Client: The target is the L,D-TPase catalytic domain-containing protein from Cyanophyceae.

Target sequence: MKPKSIITKKALNELYLKPNEKIHLVIRLSDRRVYVYQQDQLKTTYPIAIGREGWETPTGTHKVIQKIPNPSWKHPFTGEIIPPGPENPLGERWIGFWTDGTNYIGFHGTPNEETVGQAVSHGCVRMLNQDVLALFEKVGIGTTVVVEP

Starting minibinder: DEEFDAYEKAVKELLKEELTELELLIIINDLLNYVQEVGNKLDKEARERLKKLIEEVKKRGVKVEIYMGPGGGIYEFKIRI

In silico complex, binder last:
Amino acid sequence: MKPKSIITKKALNELYLKPNEKIHLVIRLSDRRVYVYQQDQLKTTYPIAIGREGWETPTGTHKVIQKIPNPSWKHPFTGEIIPPGPENPLGERWIGFWTDGTNYIGFHGTPNEETVGQAVSHGCVRMLNQDVLALFEKVGIGTTVVVEP
Amino acid sequence: DEEFDAYEKAVKELLKEELTELELLIIINDLLNYVQEVGNKLDKEARERLKKLIEEVKKRGVKVEIYMGPGGGIYEFKIRI
């Protein structure tokens, strides 16, 4: 646990922003990959699972709006709350980049690595846990995420 | 308790500033992490104050649902896994 007693705008910006990296992300749905660009140069890429037919990952230009380490997950149908851990479908990190006010889509890990590379989710972008851990360290709140067909 | 009081005061002071949309997102993200890590360790009065603080931040135009449940604090939003 890590309670924060004193925070300032400068401290929060330093904690959550990554402005000097000039990172942007391109998800190409047809490739089932996310491409990480730094200063407009491709630096790395990761395989991803994407939304299935009828539940497509939303195309367009988005921004990272959430970064949560070791997320809990509330099952949208049953209401059950799954704590952080190996049975949590979000895996080790949550990086949100889209919402309609109620539903959220983002990058997350997975306990089911075999699904990475397939169009099988309800819109979220699943990654191997090692990959989402690496991505989490590269992106900040406000990082551009482009989703292309 | 004393740590929560200091946190609450600091967030309220931040809300008095002119904040960009990005700065508001950062503040709400920090609140989300705080709720997950600390929420179930706060007494009832402090939890109600935290709920009020979250609503004050949401009024600034950020749409986030945050849930303070009986077993602790978690964020309340539907992730489409």
């Amino acid at each position: 646990m890590k309670p924060k007693s004193i925070i300032t705008k400068k401290a929060l910006n330093e904690l959550y922003l990554k402005p000097n990296e000039k990172i942007h992300l391109v998800i190409r749905l047809s490739d089932r990959r996310v491409y990480v660009y730094q200063q407009d140069q491709l630096k790395t890429t990761y395989p991803i699972a994407i939304g299935r037919e009828g539940w497509e990952t939303p195309t367009g230009t988005h921004k990272v709006i959430q970064k949560i380490p070791n997320p809990s997950w509330k099952h949208p149908f049953t209401g059950e709350i799954i704590p952080p851990g190996p049975e949590n479908p979000l895996g080790e990190r949550w990086i949100g980049f889209w919402t309609d006010g109620t539903n959220y889509i983002g990058f997350h890990g997975t306990p089911n690595e075999e699904t990475v590379g397939q169009a099988v989710s309800h819109g979220c972008v699943r990654m191997l846990n090692q990959d989402v851990l690496a991505l989490f360290e590269k992106v900040g709140i406000g990082t551009t995420v482009v989703v292309e067909p | 308790d004393e740590e929560f009081d200091a946190y609450e005061k600091a967030v309220k002071e931040l809300l008095k500033e002119e904040l960009t949309e990005l700065e508001l997102l950062i503040i709400i993200n920090d609140l989300l992490n705080y709720v997950q890590e600390v929420g179930n360790k706060l007494d009832k009065e402090a939890r109600e104050r935290l709920k009020k603080l979250i609503e004050e931040v949401k009024k600034r135009g950020v749409k986030v649902e945050i849930y303070m449940g009986p077993g602790g604090g978690i964020y309340e939003f539907k992730i489409r896994i």

Consultant: Every structure and outcome here is computed rather than measured, with effects on binding inferred from models of the complex.

Client: What happens with N33G, F77W and R80I in the binder?

Consultant: That variant ranks far lower and cannot be placed reliably on the target. Originally, N33 in the second helix hydrogen-bonds to target Y16 and the K67 backbone, while F77 in the C-terminal loop rests on target Q66 and Y104. R80 lies against target N103, I105 and H122. Glycine may loosen the helix, tryptophan may crowd its site, and isoleucine lacks arginine's reach, but these effects cannot be separated.

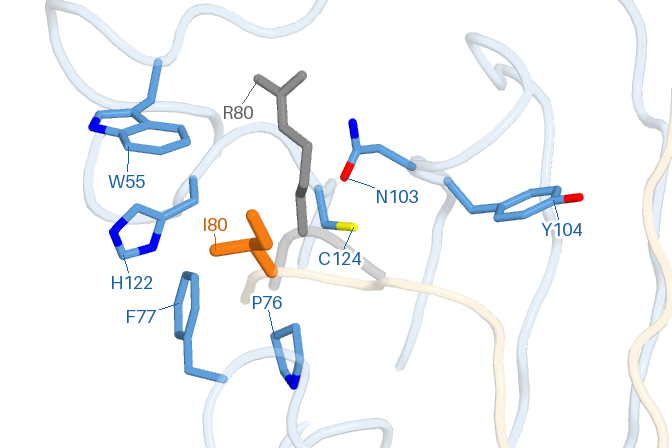
R80I near target N103, Y104, H122 and C124, with the old side chain gray, the new one orange and target residues blue. In every panel, a dashed line is a polar contact in that particular model; a bond that most other predictions lack is treated as absent in the text.

Client: And L14I, in the first helix?

Consultant: The rank is about the same, so the starting design remains the baseline. Both side chains touch target I7, T8 and K9, suggesting that this patch accepts either hydrophobic shape.

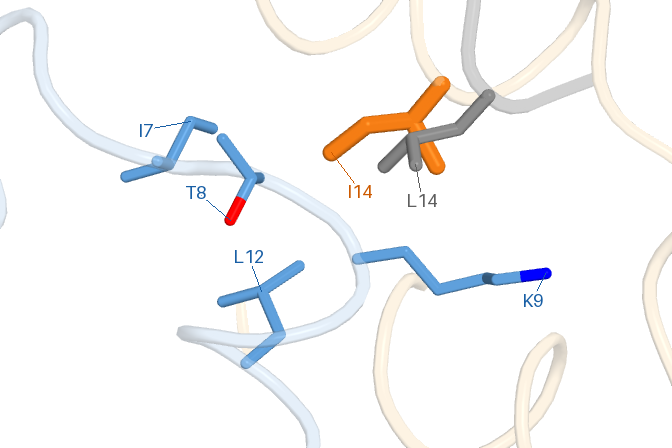
L14I beside target I7, T8, K9 and L12.

Client: What about N33V with K78N?

Consultant: This pair ranks higher and becomes the baseline. V33 trades asparagine's hydrogen bonds for nonpolar contact with target P69. In the C-terminal loop, N78 keeps the backbone pairing with target T102 and Y104 and adds a hydrogen bond to target N103. Either edit could be responsible.

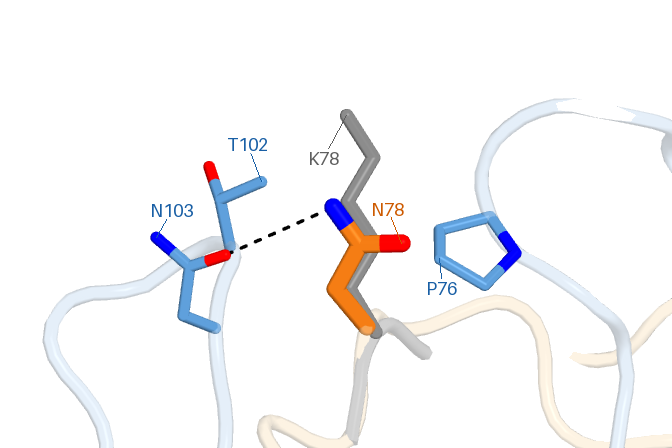
K78N near target P76, T102 and N103.

Client: How do K9E, I26L and I28M fare?

Consultant: They leave the rank essentially unchanged and are not kept. Binder positions 9 and 28 have no lasting target contact before or after. In the second helix, L26 still meets target L12, L17 and I141, exchanging Y16 for N13. That hydrophobic patch seems to tolerate either isomer.

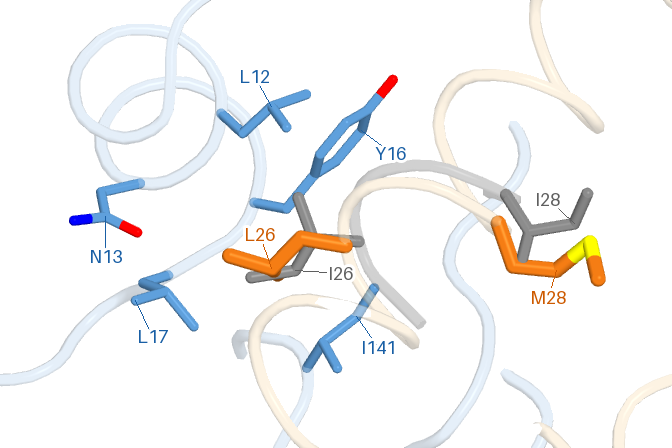
I26L and I28M, with target L12, N13, Y16, L17 and I141.

Client: Suppose we combine D30K and R80L?

Consultant: The design ranks lower. In the second helix, K30 keeps aspartate's hydrogen bond to target Y16 but leaves target L12. L80 preserves the backbone pairing with target Y104 and C124, yet loses contact with target W55 and the hydrogen bond to the H122 backbone. Leucine's shorter, nonpolar side chain may be the cost, or the charge reversal at 30.

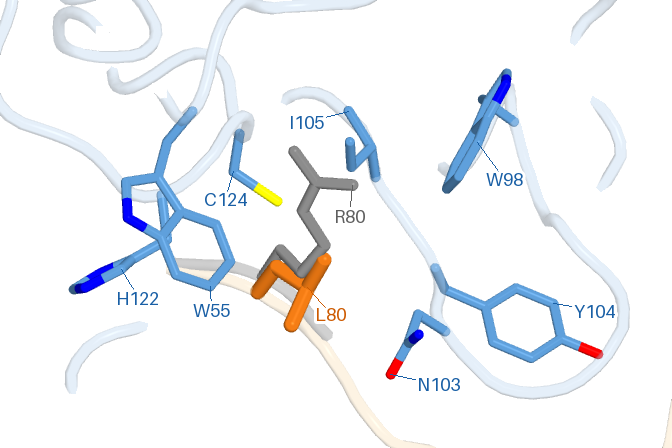
R80L among target W55, N103, I105 and H122.

Client: What does Y67H do?

Consultant: It makes little difference to the rank, and the baseline stays. Neither ring holds a steady target contact from this loop position, which probably explains it.

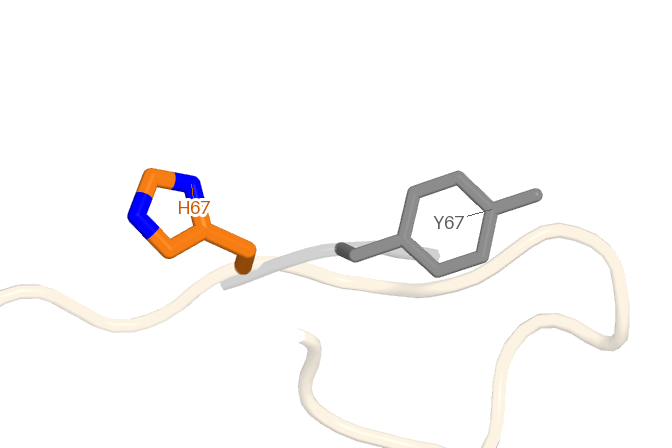
Y67H, with the old binder overlaid on the new pose and no target residue near enough to draw.

Client: And N29Y?

Consultant: It ranks far lower, with no dependable binding arrangement predicted. N29, in the second helix, nestles against target Y16, Q66, K67 and I141 and hydrogen-bonds to the K67 backbone. A tyrosine ring is probably too bulky there and cannot reproduce the amide's bond.

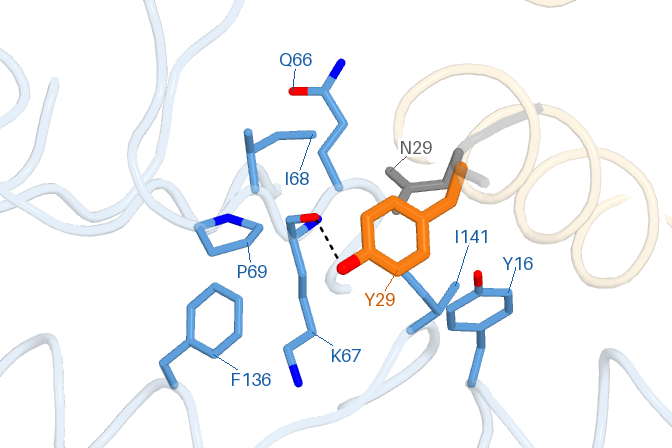
N29Y near target Y16, Q66, K67 and I141.

Client: How about I74A, F77Y and I81V, all in the C-terminal loop?

Consultant: Together they rank higher and are carried forward. A74 gives up contact with target I81 and only grazes target S72. The ring at 77 moves from target Y104 to K74 and P76. The terminal V81 leaves target W73 but retains P89, H108 and a backbone hydrogen bond to R126. The loop may settle better this way, though no single edit can take the credit.

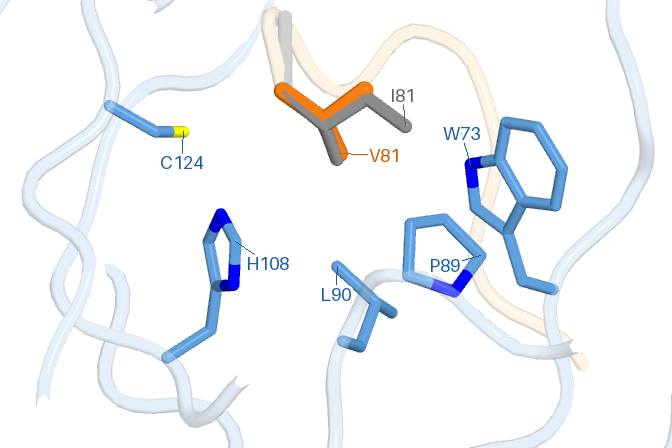
I81V near target W73, P89 and H108.

Client: What comes of E76Q and N78D?

Consultant: A lower rank. E76 pairs its backbone with target S72 and K74 and touches target L90, whereas Q76 merely brushes K74. D78 forms a salt bridge with target K74 but loses its hydrogen bonds to target T102 and Y104. The new charge pair apparently does not repay the lost backbone bonding.

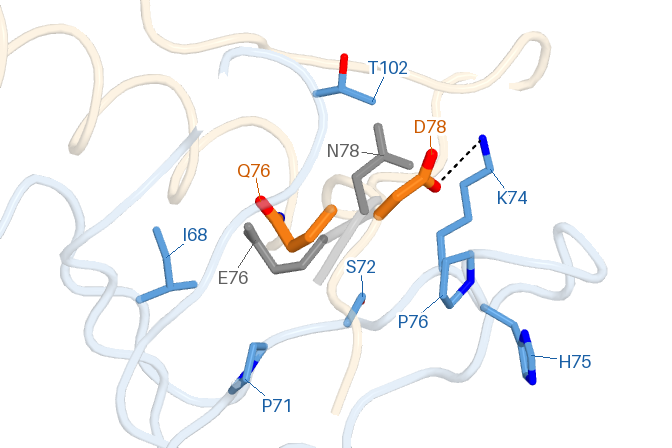
N78D and E76Q near target S72, K74, P76 and T102.

Client: And L14V with V81R?

Consultant: This one ranks far lower. V14 keeps leucine's contacts with target I7, T8 and K9. R81 retains the backbone bond to target R126, but swaps target H108 for W73 and brings its positive charge close to R126. Repulsion is a plausible cause, although the smaller residue at 14 may contribute.

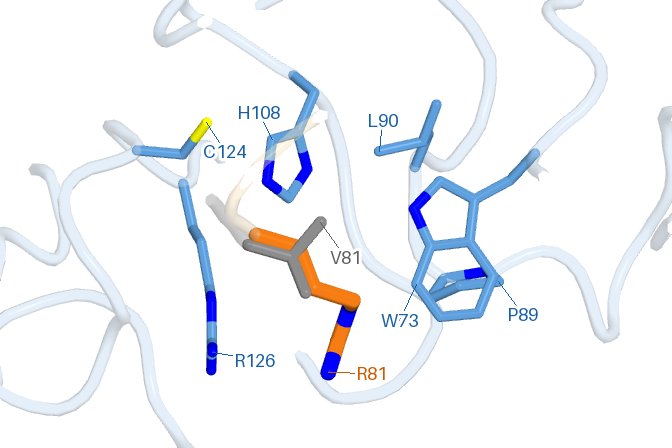
V81R near target W73, P89, H108 and R126.

Client: What about N29W?

Consultant: Tryptophan ranks far lower, and the model finds no trustworthy placement. Asparagine's fit against target Q66, K67 and I141 is given up, along with its bond to the K67 backbone. As with tyrosine, the likely trouble is a large ring in a tight site.

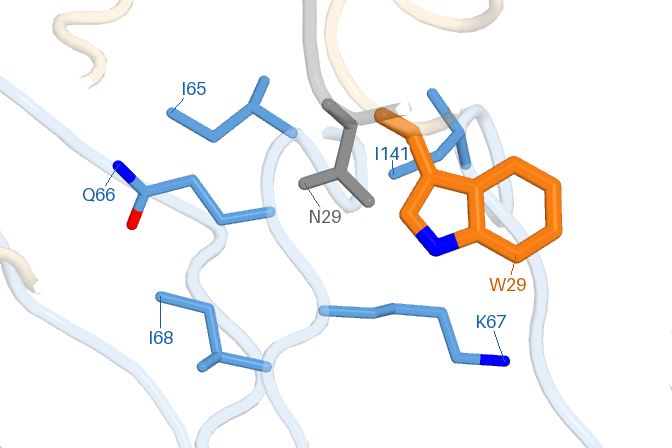
N29W among target I65, Q66, K67, I68 and I141.

Client: How do A6G and A10G compare?

Consultant: They rank lower than the baseline. These first-helix alanines only skim target I6 and I7, and the glycines touch that stretch just as lightly. The contacts explain little, but glycine's tendency to destabilize helices may matter.

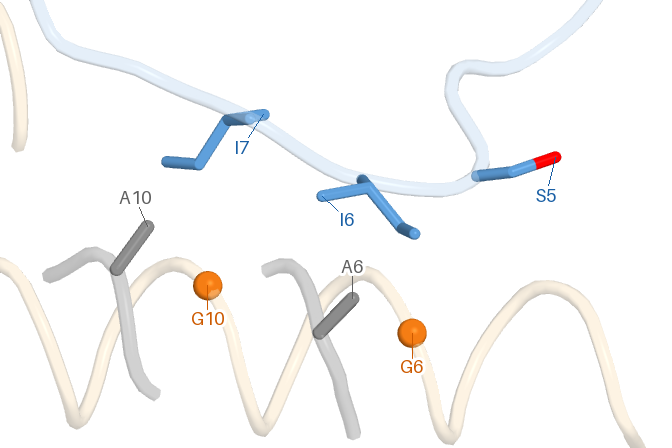
A6G and A10G beside target S5, I6 and I7.

Client: What if lysine returns, with N78K?

Consultant: The variant ranks lower. K78 touches target P76 and N103 and has backbone bonds to target T102 and Y104, the same partners as N78, so the contacts offer no clear reason. Still, this isolated edit shows that the predictions prefer asparagine in this baseline.

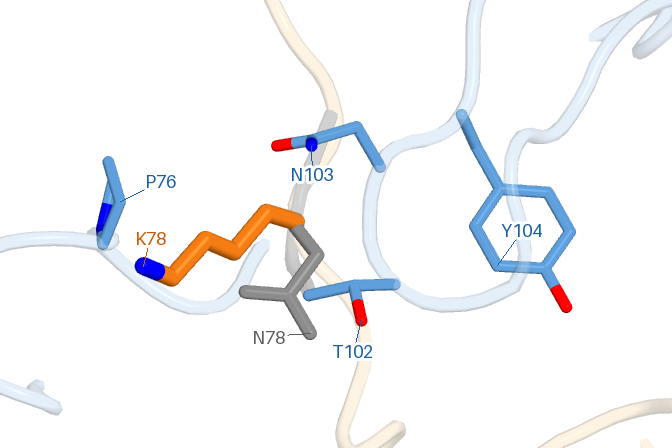
N78K near target P76, T102, N103 and Y104.

Client: And Y7H, Y75W and V81Q?

Consultant: That combination ranks far lower. Position 7, in the first helix, makes only glancing contact either way. In the loop, W75 meets target I68 in place of S72, K74 and I81. Q81 keeps the backbone bond to target R126 but trades target H108 for W73, as arginine does. A long polar residue may suit this spot poorly, though the shifted ring at 75 could also be responsible.

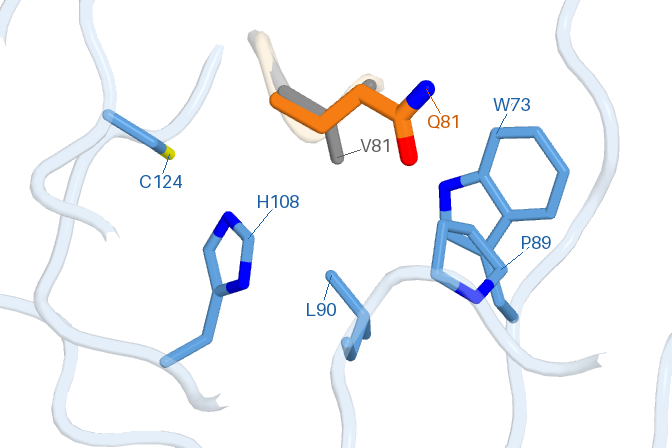
V81Q near target W73, P89 and H108.

Client: What do E18R, E76Q and R80N give?

Consultant: They rank lower. Between the helices, R18 loses the backbone hydrogen bond to target K9 and puts a positive residue near that lysine. Q76 again loses the pairing with target S72 and K74. N80 holds only target H122, dropping arginine's other contacts and the backbone bonds to target Y104 and C124. Any of these losses could matter.

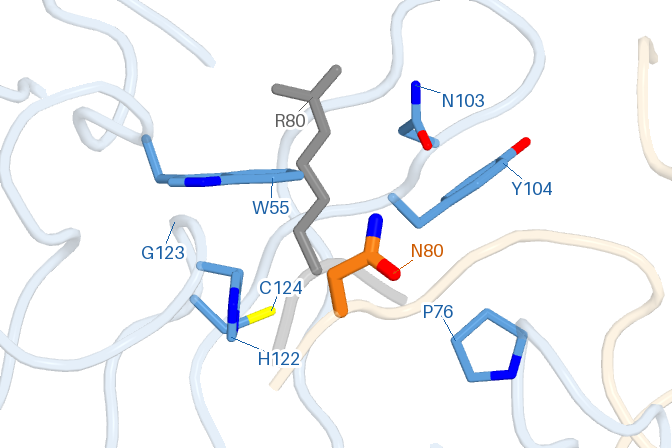
R80N near target N103, Y104, H122 and C124.

Client: How about V64I, G73P and E76N?

Consultant: The rank is lower here too. Among these loop residues, I64 shifts from target I65 and Q66 to Y104, and P73 just reaches target I81 where glycine had no steady partner. N76 loses all of glutamate's regular contacts. That loss may be the cause, or proline may constrain the loop awkwardly.

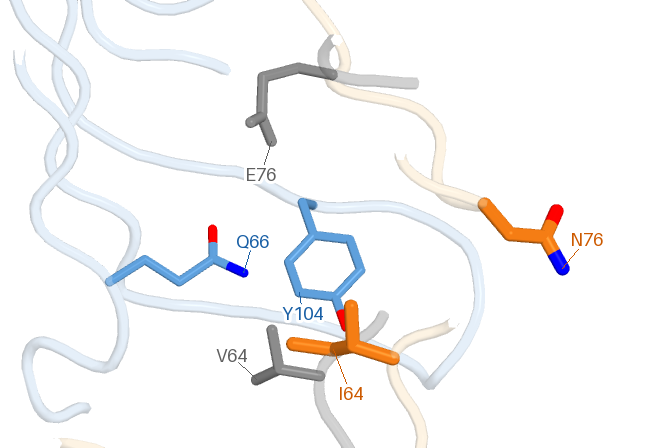
E76N and V64I near target Q66 and Y104, with the old binder overlaid on the new pose.

Client: And Y34F, E76S and Y77F?

Consultant: Lower than the baseline is where they rank. In the second helix, F34 loses contact with target K4. S76 has no lasting partner, and F77 moves from target K74 and P76 back to Q66 and Y104. Each replacement of E76 so far disrupts its backbone pairing, suggesting that glutamate helps position the loop, though each comes with other edits.

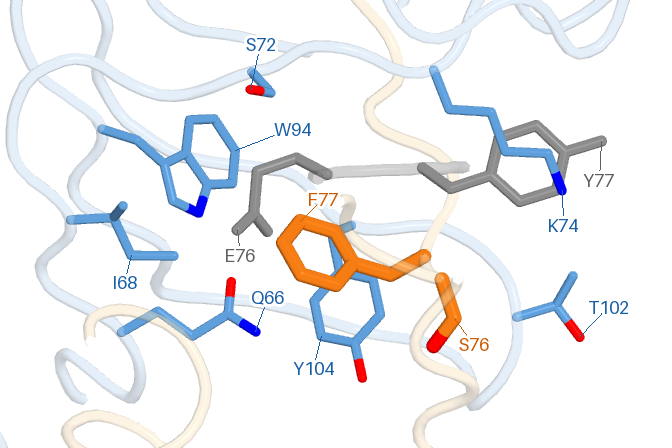
Y77F and E76S near target Q66, S72, K74 and Y104.

Client: What happens with E65L?

Consultant: Leucine ranks lower. The backbone of loop residue E65 hydrogen-bonds to target Y104, while L65 only brushes target G101 and Y104. Since leucine has the same backbone atoms, the side chain presumably changes how the loop sits.

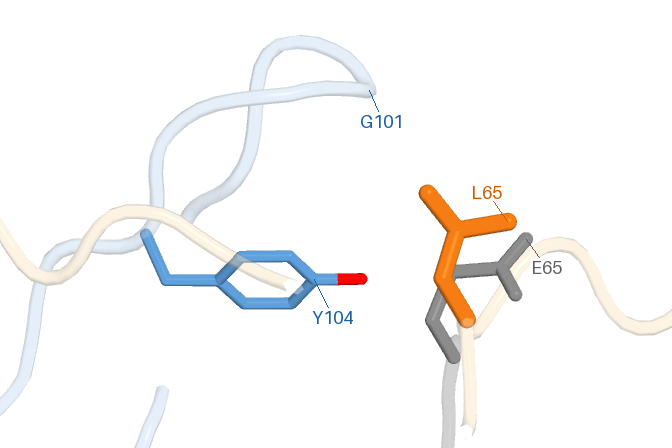
E65L beside target G101 and Y104.

Client: And I79Q?

Consultant: It ranks higher and becomes the baseline. In the C-terminal loop, I79 touches target W73, W94 and Y104, while Q79 lies against target L90 and W94. Neighboring binder R80 gains a backbone hydrogen bond with target G123. Although the surroundings are largely hydrophobic, the unbranched glutamine may let the backbone seat better.

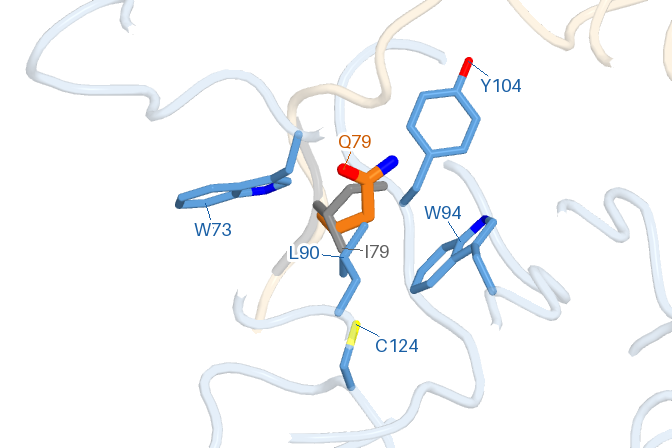
I79Q among target W73, L90, W94 and Y104.

Client: Which design is best overall?

Consultant: The one carrying N33V, I74A, F77Y, K78N, I79Q and I81V. It ranks far higher than the start, with a confidently predicted interface.

Final sequence: DEEFDAYEKAVKELLKEELTELELLIIINDLLVYVQEVGNKLDKEARERLKKLIEEVKKRGVKVEIYMGPGGGAYEYNQRV

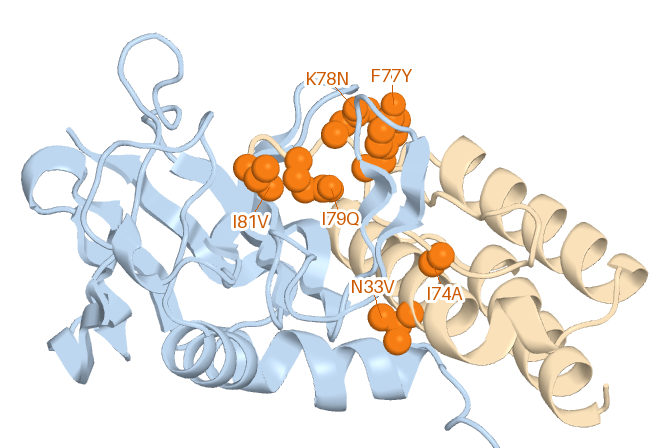
The whole final complex, with the target pale blue, the binder pale orange and side chains that differ from the start as orange spheres.

Client: What does this target want from a binder?

Consultant: The predictions favor a helical face working with an extended C-terminal segment. On the helices, binder L14, L22 and I26 supply hydrophobic side chains for the region around target I7, L12, L17 and I141, with some freedom between leucine and isoleucine at 14 and 26. Binder E21 and E23 form salt bridges with target K63 and K9. Position 29 favors the compact asparagine that bonds to the target K67 backbone.

Along the C-terminal segment, the models favor preserving backbone hydrogen bonds: binder E65 and N78 with target Y104, E76 with target S72 and K74, and R80 with target Y104, G123 and C124. Single edits support glutamate at 65, asparagine at 78 and glutamine at 79. Evidence for glutamate at 76, tyrosine at 77, arginine at 80 and a small hydrophobic residue at 81 comes only from combined edits.

The predictions argue most clearly against large aromatics at binder position 29. They also disfavor paired glycines in the first helix and, less certainly, shorter side chains at 80 and long polar or positive ones at 81, near target R126.